# A nanobody against a DUF3630 family protein

The target is a DUF3630 family protein from Chitinophagaceae, and the sequence used may represent a single domain of it.

Target sequence: MRPNDYNTNTTIIDDNATLQQFYGLTNELSRIRKVRFTSKHDEIDNIEWNFKYRGYPLSLNYSIYSGVTLTPQNSKDAKVVIELAGKLKSKTAHQ

The site has a helical part, which includes Q20, Y23, G24, T26, N27, S30 and R31, and a strand part, which includes V35 to K40 and W49. All structures and binding effects described here are computed, and none has been measured.

The binder is a nanobody of 113 residues, numbered sequentially rather than by an antibody scheme.

Starting sequence: QVQLVESGGGLVQPGRSLRLSCAASGYTVSDYAMAWYRQAPGKQRELVASILPNGDTLYADSVKGRFTISRDNGKNTVYLQMNSLKPEDTAVYYCNVPEYNYWGQGTQVTVSS

The two are predicted to dock like this:
Amino acid sequence: MRPNDYNTNTTIIDDNATLQQFYGLTNELSRIRKVRFTSKHDEIDNIEWNFKYRGYPLSLNYSIYSGVTLTPQNSKDAKVVIELAGKLKSKTAHQ
Amino acid sequence: QVQLVESGGGLVQPGRSLRLSCAASGYTVSDYAMAWYRQAPGKQRELVASILPNGDTLYADSVKGRFTISRDNGKNTVYLQMNSLKPEDTAVYYCNVPEYNYWGQGTQVTVSS
């Protein structure tokens, strides 16, 4: 069974992340080649960074309920999300 | 110990310019996302501009085209150039490092005839 079969667009990066860890991931994301940030949205329960990775529009989200997730804006770009998620998951080592 | 010190605020007429500075100590400004927030009396603090470690910049719609965030790594300082100021820009401006929730003490900007 694929992760997120009810939402094939979203990959969990760290479901136990703190806000500090989310912003740390943002800093690391900005150091990955071919990443260009396009907007930020601060909501009451959630923070969203929109960016392009290799030209593909993606979002990195923080929610106090679900932690850090990565979502493609086009559902067909799931492979690109999986590639980038692998890079980001190594940055969320516990501690 | 990390410190952020804002400066450059003041009283100016509409249409004029100001440049705010956020001098940082205890860390390197280019390693972290930095942001300017502002808070007007009776309102919630709102994001004005951000600069990411890779140099990408983001702006609130209300200031886009008028404000420019930048940084000088040699001086370990982040700037906010504010052009075409309006009375609605009146607020205390704060610089912030989101990852560590560090905030400066703020600098007042007042735009009034």
């Amino acid at each position: 069974m694929r992760p997120n079969d009810y939402n094939t667009n979203t990959t969990i990066i760290d479901d136990n992340a703190t806000l500090q860890q989310f912003y740390g991931l943002t800093n690391e994301l900005s150091r990955i080649r071919k990443v260009r940030f396009t907007s930020k949205h601060d909501e009451i329960d959630n923070i969203e960074w929109n960016f392009k990775y290799r030209g593909y529009p993606l979002s990195l989200n923080y929610s106090i309920y679900s932690g850090v997730t990565l979502t493609p804006q086009n559902s067909k770009d799931a492979k690109v999300v999986i590639e980038l998620a692998g890079k980001l998951k190594s940055k969320t080592a516990h501690q | 110990q990390v410190q952020l010190v804002e400066s450059g605020g003041g009283l100016v007429q509409p249409g004029r310019s100001l440049r705010l500075s956020c001098a940082a100590s205890g860390y390197t400004v280019s390693d972290y996302a930095m942001a300017w927030y502002r808070q007007a009396p009776g309102k919630q603090r709102e994001l004005v501009a951000s600069i990411l470690p890779n140099g990408d910049t983001l702006y609130a719609d209300s200031v886009k085209g008028r404000f420019t965030i930048s940084r000088d790594n040699g001086k370990n300082t982040v700037y906010l150039q504010m052009n075409s100021l309006k009375p609605e820009d009146t607020a205390v401006y704060y610089c912030n490092v989101p990852e560590y929730n560090y905030w400066g003490q703020g600098t007042q900007v007042t735009v009034s005839s």

Its CDR1 and CDR3 loops face the helical part, while CDR2 reaches across to the strands. Each design is made from the best one so far, called the baseline, and compared with it. Substitutions are always in the binder.

1. A33L alters CDR1, where the alanine's backbone hydrogen-bonds to target N27. Taken alone, this variant is predicted to bind more tightly than the starting design. Leucine keeps the hydrogen bond and adds packing against target Y23 and W49, probably filling space beside these rings that a methyl group cannot reach. Elsewhere, binder L52 gains contact with target T26 and S30, and binder E99 forms a backbone hydrogen bond to Q20, while binder P53 and Y100 lose some packing. A33L joins the baseline.

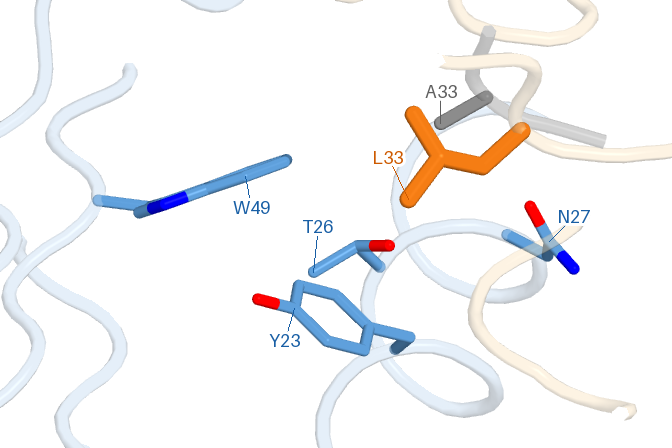
A33L beside target Y23, T26, N27 and W49, with the old side chain in gray, the new one in orange and target residues in blue. Throughout, dashed lines are the polar contacts of just the one model drawn; the text counts only contacts that most of the models share.

2. D56V replaces a CDR2 aspartate that lies against target R36 and F37, forming a salt bridge with the former and a hydrogen bond to the backbone of the latter. It would seem that D56V leaves predicted affinity far lower. No reliable binding pose emerges. A valine side chain can make neither polar interaction, which may be the cause. D56 stays.

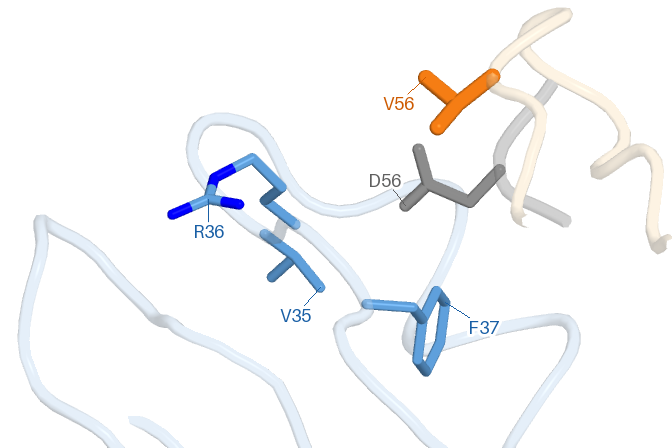
D56V with target V35, R36 and F37.

3. L58Y changes a CDR2 leucine that rests on target F37, T38, S39, K40 and W49. The predicted outlook for binding is strongly negative. Tyrosine retains K40 and W49 but leaves F37 to S39, and the salt bridge of binder D56 is among the contacts lost elsewhere. The rigid ring probably cannot settle against the strand as leucine does. The baseline is unchanged.

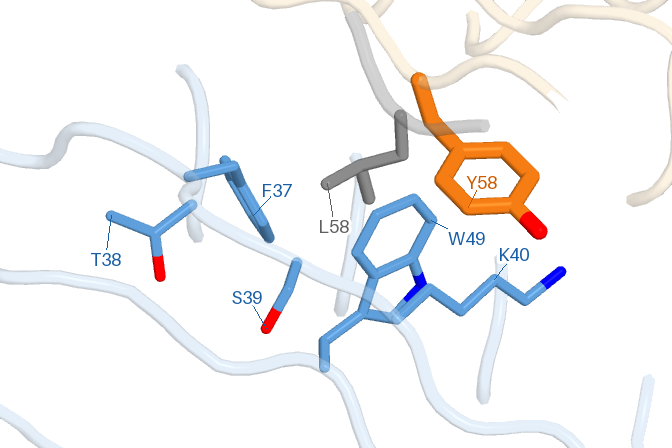
L58Y with target F37 to K40 and W49.

4. E99K reverses the charge of a CDR3 residue that packs against target Y23 and G24 and hydrogen-bonds to N27 and, through backbone, Q20. Once it is made, the modelled interaction is weakened. Lysine only grazes Q20, Y23 and N27. It cannot accept a side-chain hydrogen bond as glutamate can, a likely handicap beside the N27 amide. E99 is retained.

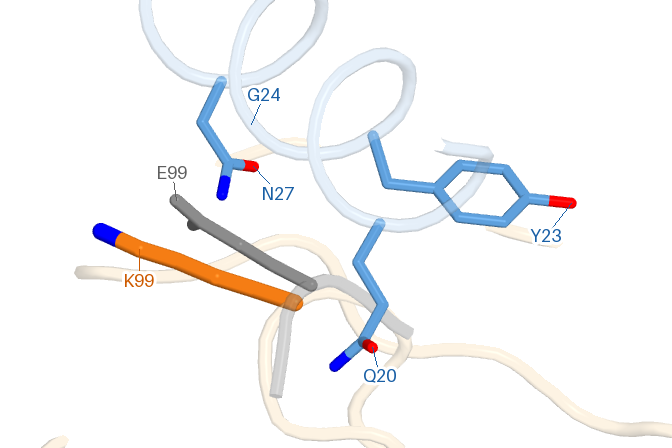
E99K with target Q20, Y23, G24 and N27.

5. L52V shortens a CDR2 leucine that touches target T26 and S30 in the helix and F37 and W49 in the strands. The computed result is a large loss in binding relative to the baseline. Valine keeps these partners except T26. Its shorter side chain may fill the junction of helix and strands less completely. L52 stays.

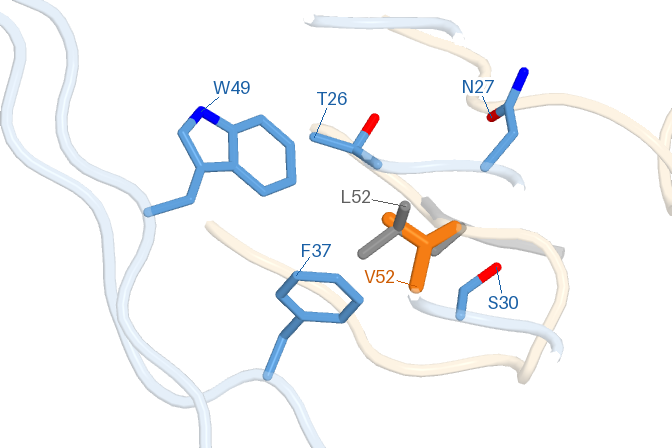
L52V with target T26, N27, S30, F37 and W49.

6. L52F/L58F replaces both CDR2 leucines, which share target F37 and W49 as partners. This variant is expected to bind much less tightly than the baseline. Binder F52 keeps the leucine's contacts, but F58 touches only K40. Binder L33 also loses W49, and D56 loses its salt bridge. Crowding by the added rings is plausible, though the design does not separate their effects. Neither is kept.

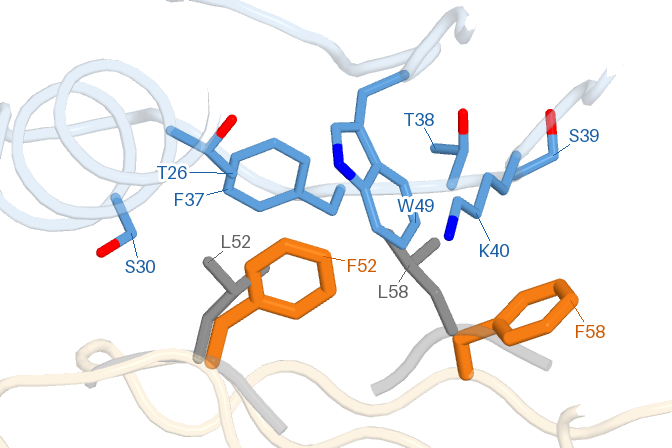
L52F/L58F with target T26, S30, F37 to K40 and W49.

7. L52H puts a polar ring in place of the leucine that spans target T26, S30, F37 and W49. It would seem to leave predicted affinity much lower. Histidine holds F37 and W49 but loses the helix, and the salt bridge of binder D56 disappears. Together with the valine result, this suggests that the position needs both the reach and the nonpolar character of leucine, which is retained.

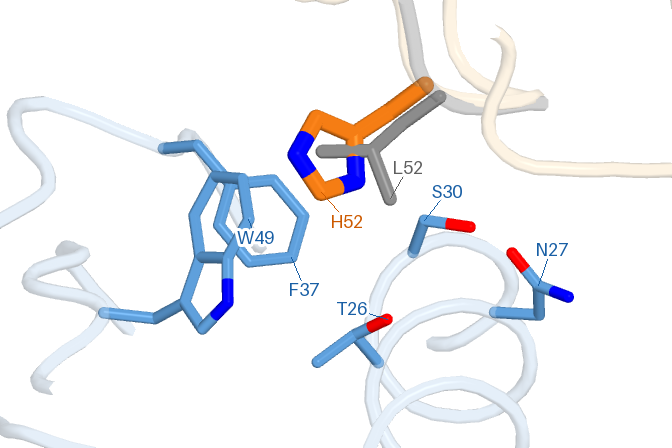
L52H with target T26, N27, S30, F37 and W49.

8. D56Y exchanges the aspartate bonded to target R36 and the F37 backbone for a large aromatic residue. The predicted binding outlook is very poor. As with valine, the complex cannot be placed with confidence. That two such different replacements share this outcome suggests a need for a small polar group at the strand. D56 remains.

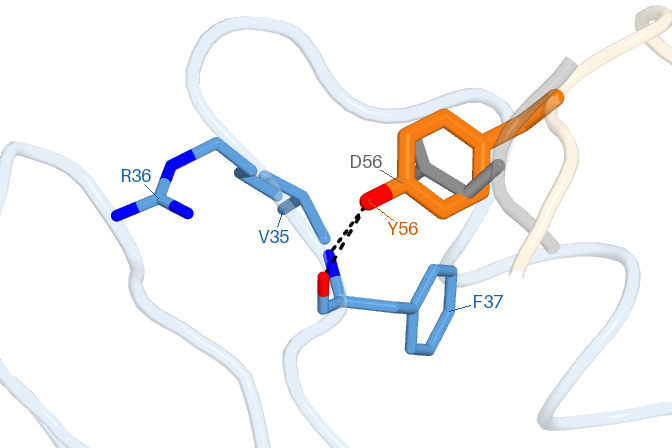
D56Y with target V35, R36 and F37.

9. L58F, now on its own, replaces the leucine lying along target F37 to K40 and W49. With this substitution, the modelled interaction is severely undermined. Phenylalanine keeps every partner but K40, and binder L52 loses T26, changes too modest to explain the result. Since tyrosine also fares badly, aromatic shape is a likelier problem than the tyrosine hydroxyl. The baseline stands.

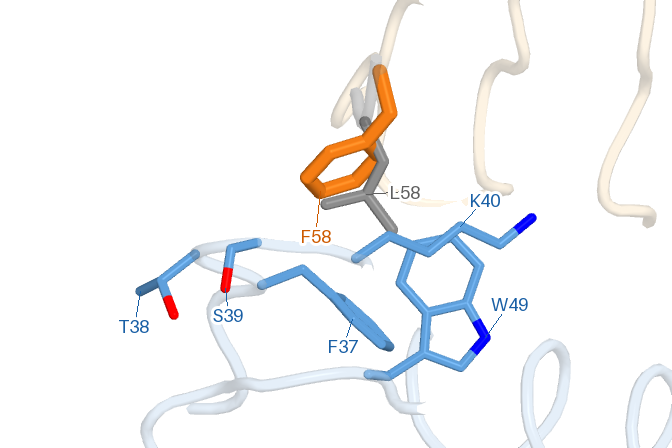
L58F with target F37 to K40 and W49.

10. Y59H/E99D alters a CDR2 tyrosine that only brushes target K40 and shortens the glutamate that meets Q20, Y23, G24 and N27. Computed binding falls far below the baseline. Binder H59 remains peripheral. D99 keeps the bond to N27, packs on G24 and bonds to its backbone, but loses Q20 and Y23. Reduced reach may be responsible, although a contribution from Y59H cannot be excluded. Both are dropped.

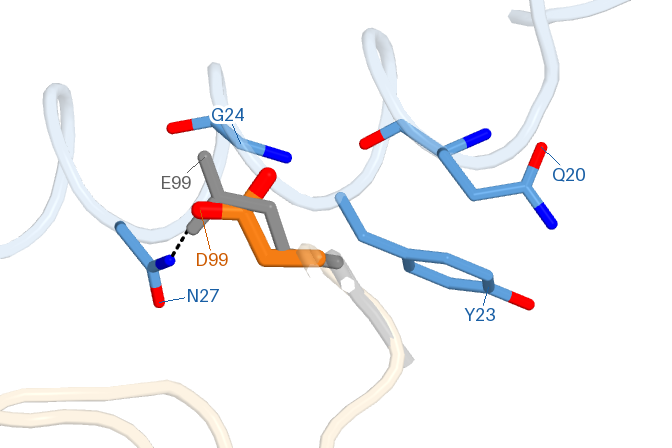
E99D with target Q20, Y23, G24 and N27.

11. P98A/Y100Q changes two CDR3 residues, a proline against target Y23 and a tyrosine at the fringe of Q20. The variant is predicted to bind far less tightly than the baseline. Alanine still touches Y23, glutamine finds no lasting partner, and binder E99 loses its bond to Q20. Removing proline may loosen the loop, but either substitution could carry the cost. Neither is kept.

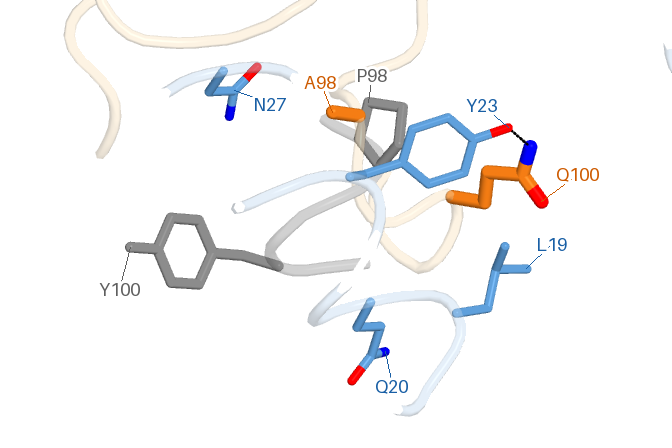
P98A/Y100Q with target L19, Q20, Y23 and N27.

12. L58I/N101D swaps the leucine on target F37 to K40 and W49 for its isomer, and makes acidic a CDR3 asparagine that scarcely meets Q20. It would seem that the pair leaves predicted affinity higher. Isoleucine keeps all the leucine's partners except K40, and D101 has no persistent target contact. Binder L52 loses T26 and D56 loses its salt bridge, so neither interaction appears essential. The contacts do not explain the gain, and this design alone cannot assign it. Both substitutions join the baseline.

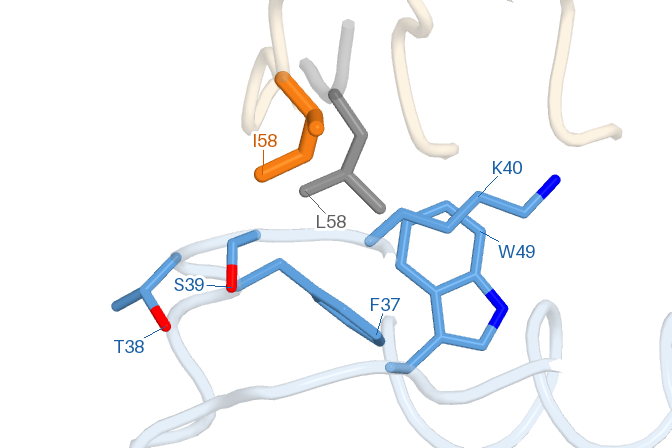
L58I with target F37 to K40 and W49.

13. Y32L/L33F changes a CDR1 tyrosine in marginal contact with target N27, along with the leucine against Y23 and W49. The binding outlook is predicted to be sharply negative. Binder L32 merely skims N27 and R31, while F33 keeps the leucine's packing partners and backbone bond to N27. The contacts leave the loss unexplained. Phenylalanine may be too bulky, or Y32 may support the loop. Both are discarded.

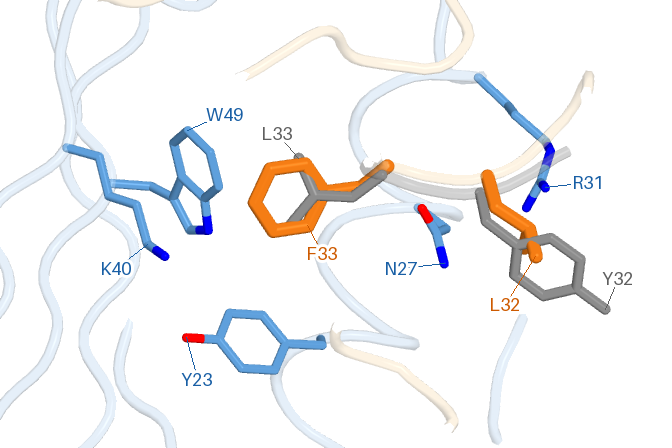
Y32L/L33F with target Y23, N27, R31, K40 and W49.

14. L33V/L52V shortens the two leucines that meet target W49, the first also touching Y23 and the second S30 and F37. Once both substitutions are made, the modelled interaction is weaker. Binder V33 loses Y23, V52 keeps the same partners, and E99 trades packing on G24 for Q20. Looser filling around the aromatic rings is plausible, but L52V was already unfavorable alone, so the share of L33V is unknown. The leucines stay.

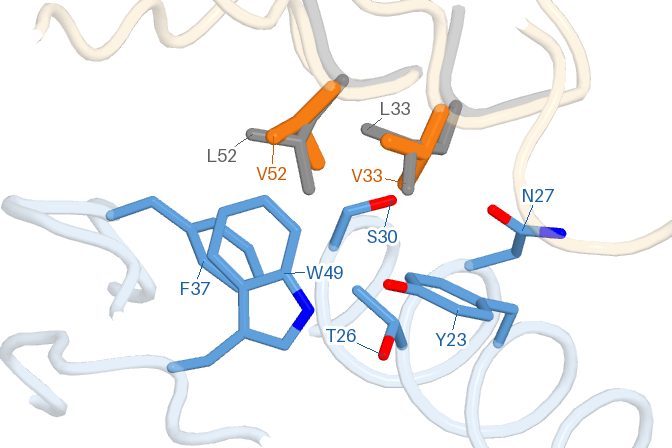
L33V/L52V with target Y23, T26, N27, S30, F37 and W49.

15. I58L reverts the isoleucine on target F37, T38, S39 and W49, leaving D101 in place. The result for predicted binding is a loss relative to the baseline. Leucine regains K40 and binder L52 regains T26, while E99 loses Y23. This comparison isolates an advantage for isoleucine, even though it touches less of the target. Its β-branched shape may fit the strand surface better or steady the binder's backbone. I58 is retained.

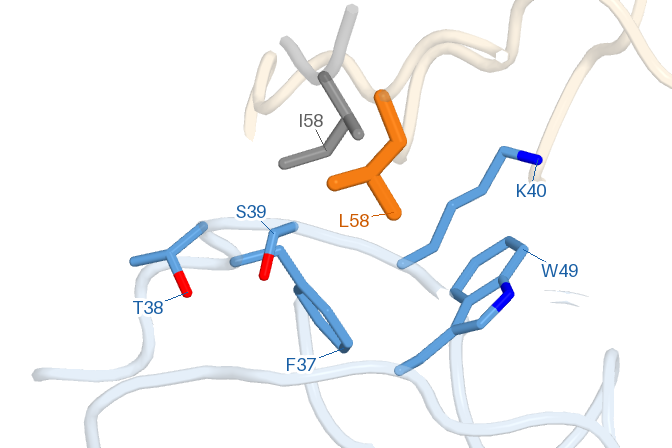
I58L with target F37 to K40 and W49.

16. I58L/E99K combines that reversion at the strands with replacement of the glutamate that packs on target Y23 and G24 and bonds to N27. This variant is expected to bind much less tightly than the baseline. Binder L58 again reaches K40, but K99 touches only G24. New contacts, including binder Y32 against N27 and a hydrogen bond from binder Y37 to Y23, evidently do not compensate. Each substitution was unfavorable alone, and their costs probably accumulate. Neither is kept.

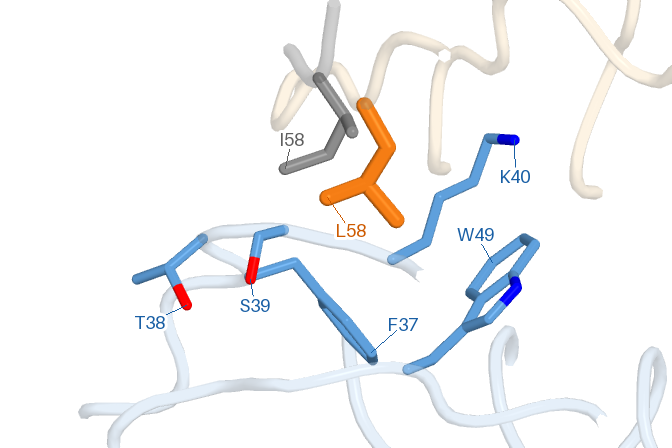
I58L with target F37 to K40 and W49.

The best design overall is design 12, which carries A33L/L58I/N101D. It is predicted to bind better than the starting nanobody, and its interface is modelled with confidence.

Final sequence: QVQLVESGGGLVQPGRSLRLSCAASGYTVSDYLMAWYRQAPGKQRELVASILPNGDTIYADSVKGRFTISRDNGKNTVYLQMNSLKPEDTAVYYCNVPEYDYWGQGTQVTVSS

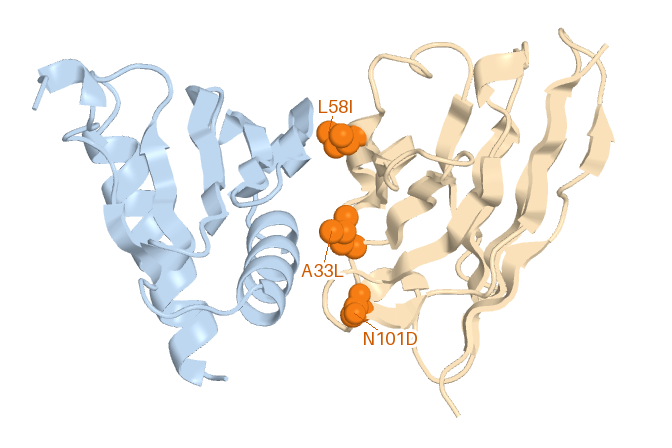
The final complex, with the target in pale blue, the binder in pale orange and the side chains that differ from the start as orange spheres.

## What this target wants from a binder

The predictions favor medium-sized aliphatic side chains around target Y23, F37 and W49. Leucine at binder position 33 reaches Y23 and W49, leucine at 52 links the helix to the strands, and isoleucine at 58 lies along F37 to S39 and against W49.

Polar groups border this core. The predictions favor aspartate at binder position 56, which hydrogen-bonds to the backbone of target F37, and glutamate at 99, which bonds to N27 while packing on Y23 and G24. Binder N54 bonds to the backbone of S30 and V35, D31 forms a backbone bond to R31, and P53 packs on N27, but these positions were never varied. The roles of binder P98 and D101 were not isolated.

The substitutions to avoid, on these predictions, are aromatic rings at 58, valine or histidine at 52, valine or tyrosine at 56, and lysine at 99. Phenylalanine at 33 or 52, valine at 33, alanine at 98 and aspartate at 99 are suspect, though each appeared only alongside another substitution. Side-chain shape seems to matter more here than touching as much of the target as possible.